# Designing a minibinder for a bacterial Aha1-like protein

Our target is a bacterial Activator of Hsp90 ATPase homologue 1/2-like C-terminal domain-containing protein.

Target sequence: MQIEGRTNRVELASVEIEQELTIAAPPAHVYDCYVNGISQWWSRDWVMGGPRTTEIVIEQQPGGRLLEVWEGGGGCLWAFVQSLSPGRMISFSIPEGVMWSGAGMFRLVFADAEDGNGTVLKLSHHCFNQYSEDAHSGYVEGWTELIGRRLKEHAEDRAVDNAVRPGGTLA

Starting binder: SPLDPEQEIIKGFELKVKGIALAAFLVRAGKPSEEDVEEFLRKLKKAMRKYRAMGLSREAMRYVAEIAARYAGIDLEDLLRYLGL

The two are predicted to dock like this:
Amino acid sequence: MQIEGRTNRVELASVEIEQELTIAAPPAHVYDCYVNGISQWWSRDWVMGGPRTTEIVIEQQPGGRLLEVWEGGGGCLWAFVQSLSPGRMISFSIPEGVMWSGAGMFRLVFADAEDGNGTVLKLSHHCFNQYSEDAHSGYVEGWTELIGRRLKEHAEDRAVDNAVRPGGTLA
Amino acid sequence: SPLDPEQEIIKGFELKVKGIALAAFLVRAGKPSEEDVEEFLRKLKKAMRKYRAMGLSREAMRYVAEIAARYAGIDLEDLLRYLGL
Repeated sequence: MQIEGRTNRVELASVEIEQELTIAAPPAHVYDCYVNGISQWWSRDWVMGGPRTTEIVIEQQPGGRLLEVWEGGGGCLWAFVQSLSPGRMISFSIPEGVMWSGAGMFRLVFADAEDGNGTVLKLSHHCFNQYSEDAHSGYVEGWTELIGRRLKEHAEDRAVDNAVRPGGTLA
Repeated sequence: SPLDPEQEIIKGFELKVKGIALAAFLVRAGKPSEEDVEEFLRKLKKAMRKYRAMGLSREAMRYVAEIAARYAGIDLEDLLRYLGL
């Protein structure tokens, strides 16, 4: 009578990465480095096109695209901008079928450091229906290199350059 | 049989993520022992065989090996020889 297969309810797993770091530069500066400098600090080890990749583009509005562009006119979508508050926060939705991640979200918050000198950058990366120890570890290594080192160094290097140009005495 | 172009890119990236993860474990303690290096090599070769069976190209596997060798701090030519690439 009852047509009841045990629907084998697969418990859905997710990759959840939360990172926080301090960057010795103001939040608006770090935000600018993130969105406008991404092709400069993003590692070629972490692109889908490898040697073919020519740039990474962020269309800075709700519904804007985060794109990887390849020589020859190809490329791939990474995410859509879900929301943003310039200088303070940018959040992305990651659609199903994005090559480097499962569907989910990625969010950056650029907060003032407690002492008022710098940025506390909070990174959240959640993707669903995709889990393995290798994937989790690889994404952690990726964000550590990309945000934890490359963005941080890029932003701090540019802040130091600006700091040697005091107001009123600059050439 | 060969992967279609989109799957080639996806599977190549998957293998790269695995290779980097394995390399990170190898160097996490600073000075990996000879046994640690052998385990890294074995695990990477196992992953390479899996992805080759799916149809991933040798070129993609060589590219991953280049990256994994750099992250692991091992000689690329030796790694390629071990992997048969």

All the structures and binding effects we discuss come from computer prediction, with no laboratory measurement behind them.

## Helix 1 and the target's loops

We begin with I9L. Put simply, the model expects this change to make the binder stick far less tightly. In helix 1, I9 rests against the target's M48, W70 and M99, whereas with leucine the model cannot place the binder reliably. The two side chains are equally large and similarly greasy, so this patch probably cares about where the chain branches.

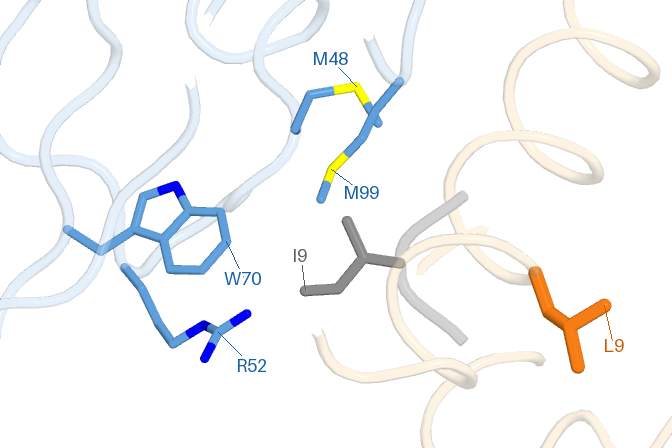
I9L laid onto the earlier pose near the target's M48, R52, W70 and M99, with the old side chain gray, the new one orange and target residues blue. Here and below, any dashes link polar atoms that lie close in one sampled model; only those that persist from model to model count as bonds in the text.

After K16L, predicted affinity is lower. The binder's K16 lies along the target's D45 and hydrogen-bonds to the backbone of D45 and V47. Leucine has no side-chain donor and only grazes D45, and the salt bridge from binder K18 to target D134 also disappears. The lysine seems to be fastening this loop.

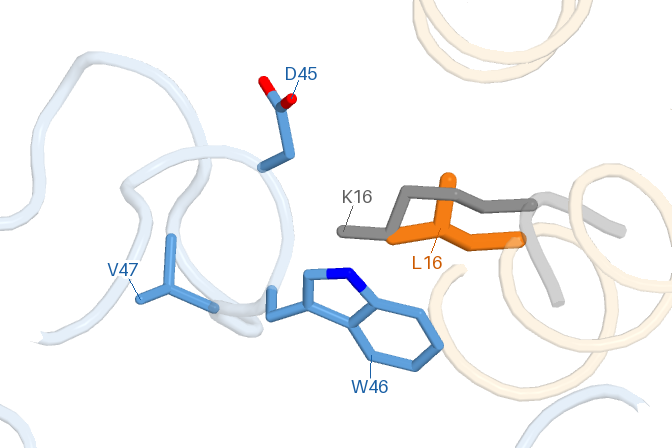
K16L beside the target's D45, W46 and V47.

When you put F25M into the binder, predicted affinity falls sharply. F25 has no lasting contact with the target, yet methionine leaves the docking uncertain. The contacts don't explain this, although the ring might support the binder's own fold.

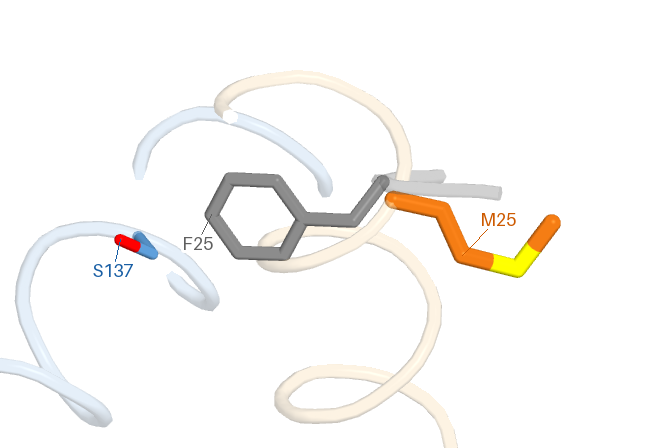
F25M with the target's S137.

Next comes K16N, which is predicted to loosen the grip greatly, leaving no dependable pose. Asparagine can donate hydrogen bonds, but it is short and neutral. Taken with the leucine result, this suggests that reaching the backbone of the target's D45 and V47 calls for lysine's length and charged tip.

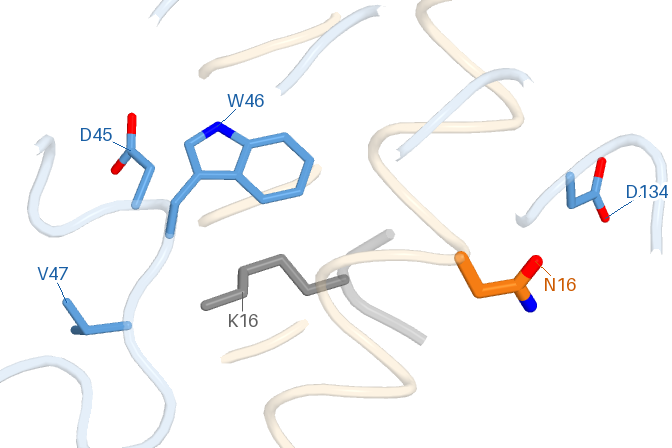
K16N laid onto the earlier pose, with the target's D45, W46, V47 and D134.

## Helix 2 and the edge of the interface

After E34P, computed affinity is higher. Neither residue keeps in touch with the target from this spot in helix 2. Elsewhere, binder V17 gains contact with target W46, while binder F13 loses target V47. Proline can suit the start of a helix and may steady this one, but that is an inference. We carry E34P into the working design.

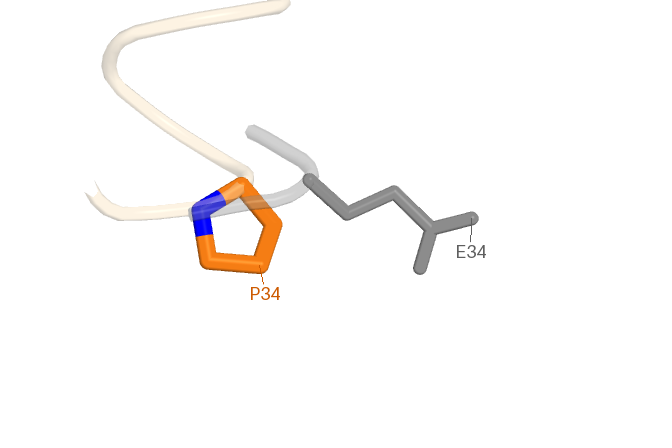
E34P, with no target residue near enough to draw.

When you put A24N into the binder, predicted affinity rises. In helix 1, alanine simply leans against the target's E141. Asparagine keeps that contact and adds a hydrogen bond, plausibly a better match for a carboxylate. Binder F13 also regains target V47, though binder Y71 loses its hydrogen bond to target W46. A24N joins the working design.

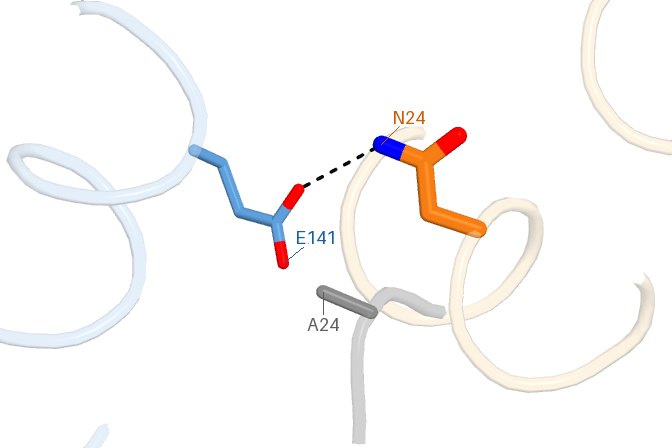
A24N next to the target's E141.

## Around the target's D45 and W46

Put simply, I20R makes the modelled binder stick far less tightly. I20, in helix 1, sits against the target's W46, and with arginine no convincing complex emerges. The acidic D45 is nearby, but a long, charged chain apparently cannot stand in for compact hydrocarbon against that ring.

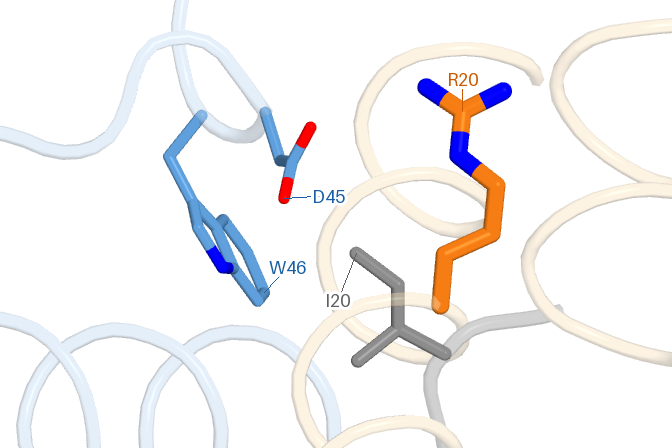
I20R laid onto the earlier pose, beside the target's D45 and W46.

After I67V, predicted affinity is much lower. From helix 3, I67 presses against the target's D45. Valine, one carbon shorter, fails to hold that contact; the binder shifts, and its K16 no longer lies snugly along D45. That carbon may help brace the whole arrangement.

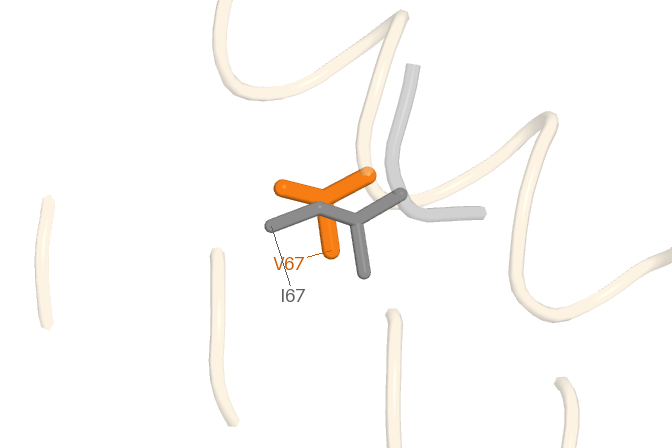
I67V with the old binder laid onto the new pose, and no target residue close enough to draw.

When you put I20V into the binder, computed affinity drops steeply, and the pose becomes unreliable. Valine is hydrophobic and branches as isoleucine does, but it may fall short of the target's W46. Being nonpolar does not seem to be enough here.

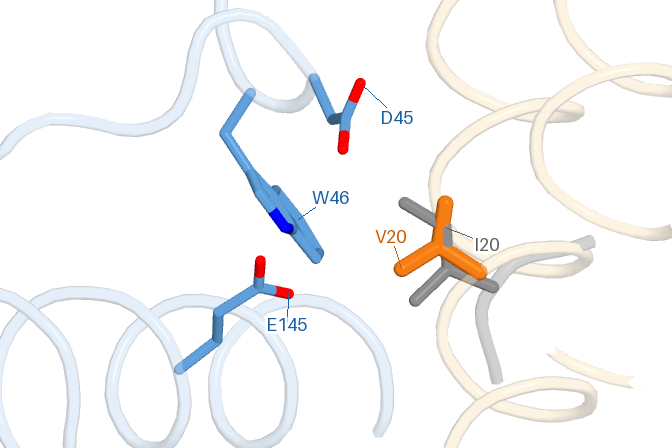
I20V laid onto the earlier pose, with the target's D45, W46 and E145.

With F13L, the prediction is a far looser hold. The ring of F13, in helix 1, spans the target's W46, V47 and M48. With leucine, the model finds no trustworthy placement, probably because the smaller side chain cannot cover this hydrophobic stretch as a broad, flat ring does.

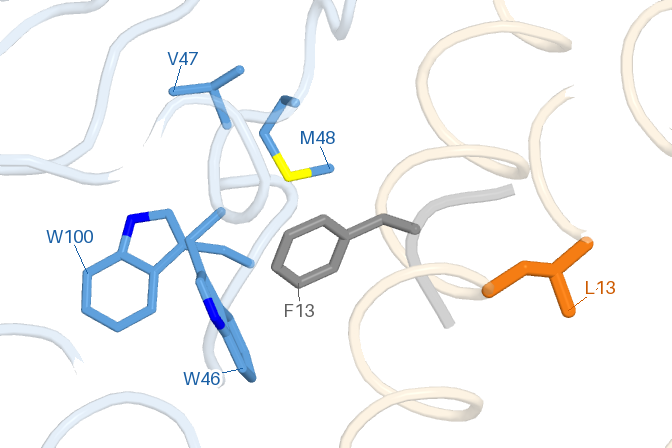
F13L laid onto the earlier pose, among the target's W46, V47, M48 and W100.

After Y71R, predicted affinity is higher. In helix 3, Y71 touches and hydrogen-bonds to the target's D45 and E145. Arginine stays against D45 and forms salt bridges with both acids. The likely benefit is that a positive group now sits between negative charges that had a neutral partner. We keep Y71R in the working design.

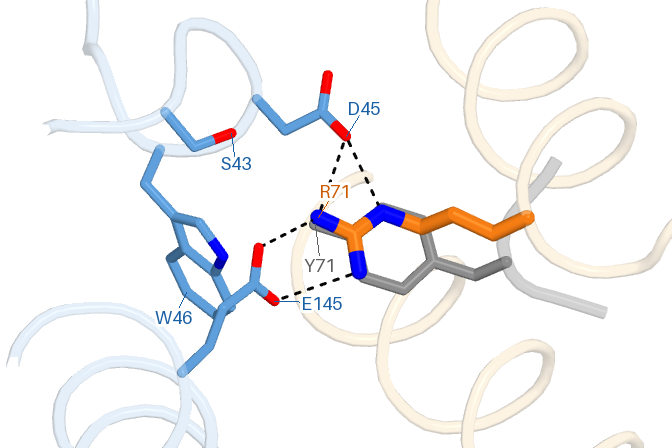
Y71R with the target's S43, D45, W46 and E145.

## Helix 3, helix 1 and the D45 to P51 loop

When you put Y63M into the binder, predicted affinity holds about level. In helix 3, Y63 covers the target's G50 and P51, while methionine touches only P51. A nonpolar surface against the proline may be enough, even without a ring. With no clear gain, the working design keeps tyrosine.

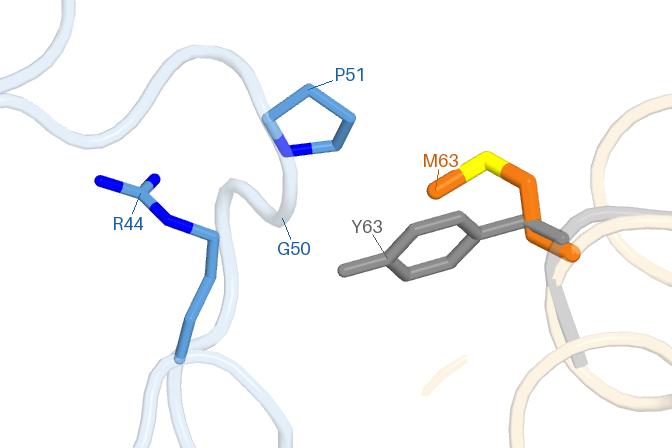
Y63M near the target's R44, G50 and P51.

Put simply, I67L is expected to make the binder stick less tightly. Leucine still meets the target's D45, as isoleucine does, so the contacts offer no clear explanation. Alongside valine's result, it suggests that both length and branching matter at this position.

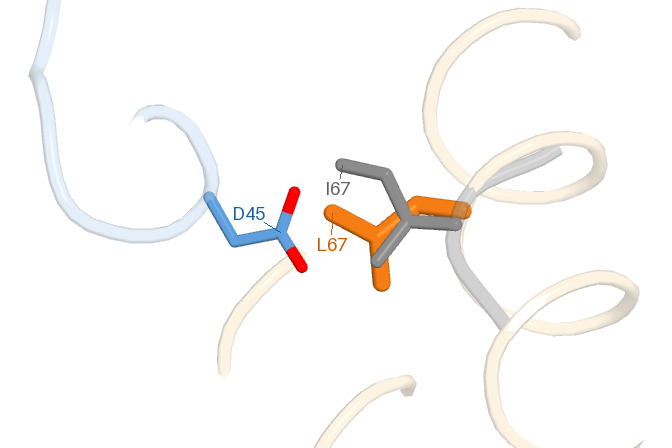
I67L beside the target's D45.

After Y63Q, computed affinity is much lower. Where tyrosine covers the target's G50 and P51, glutamine yields no well-defined complex. It is close to methionine in size, so its polar amide is the likely difficulty against the proline ring.

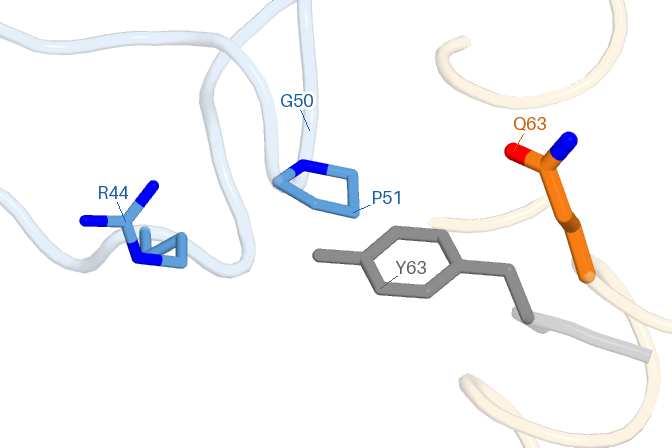
Y63Q laid onto the earlier pose, near the target's R44, G50 and P51.

When you put I20F into the binder, predicted affinity falls a long way. Phenylalanine touches the target's D45 and W46, just as isoleucine does in the working design. Its neighbors, however, lose contacts: binder F13 with target V47, K16 with D45, and V17 with W46. The bulky ring may prop helix 1 away from the loop. With arginine and valine also faring poorly, position 20 seems to need a close fit.

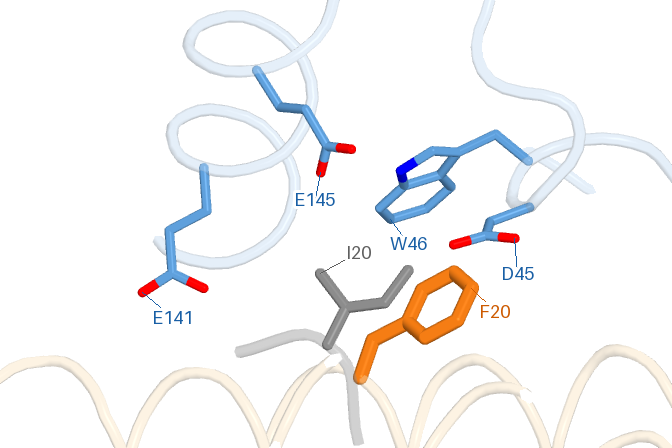
I20F with the target's D45, W46, E141 and E145.

## What this target wants

The best design carries A24N, E34P and Y71R. It has a confidently modelled interface and is predicted to bind far better than the starting binder.

Final binder: SPLDPEQEIIKGFELKVKGIALANFLVRAGKPSPEDVEEFLRKLKKAMRKYRAMGLSREAMRYVAEIAARRAGIDLEDLLRYLGL

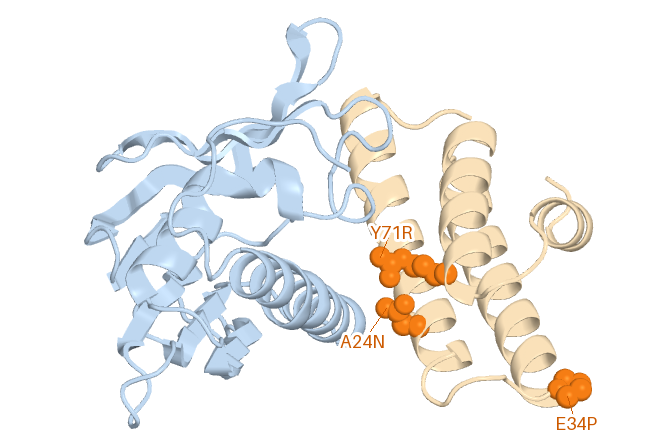
The whole final complex, with the target pale blue, the binder pale orange and the changed side chains as orange spheres.

The predictions favor a closely fitted hydrophobic face on helix 1: I9 against the target's M48, W70 and M99, F13 across W46 to M48, and I20 against D45 and W46. Binder E6, I10, V17 and A21 add contacts, though none is varied here. On helix 3, they favor I67 beside the target's D45, and tyrosine or methionine at position 63 over P51.

Around that core, they favor donors and positive charge for this acidic site. Binder K16 holds the loop backbone, N24 hydrogen-bonds to the target's E141, and R71 bridges D45 and E145. The untested binder residues K18 and R70 pair with the target's D134 and D45, respectively. Away from the direct contacts, proline is preferred at binder position 34 and phenylalanine at 25.

The predictions argue against shortening and neutralizing the binder's K16, putting a polar amide at 63, or putting arginine at 20. Above all, be wary of swapping one hydrophobic side chain for another at 9, 13, 20 and 67, where every such candidate lowers predicted affinity.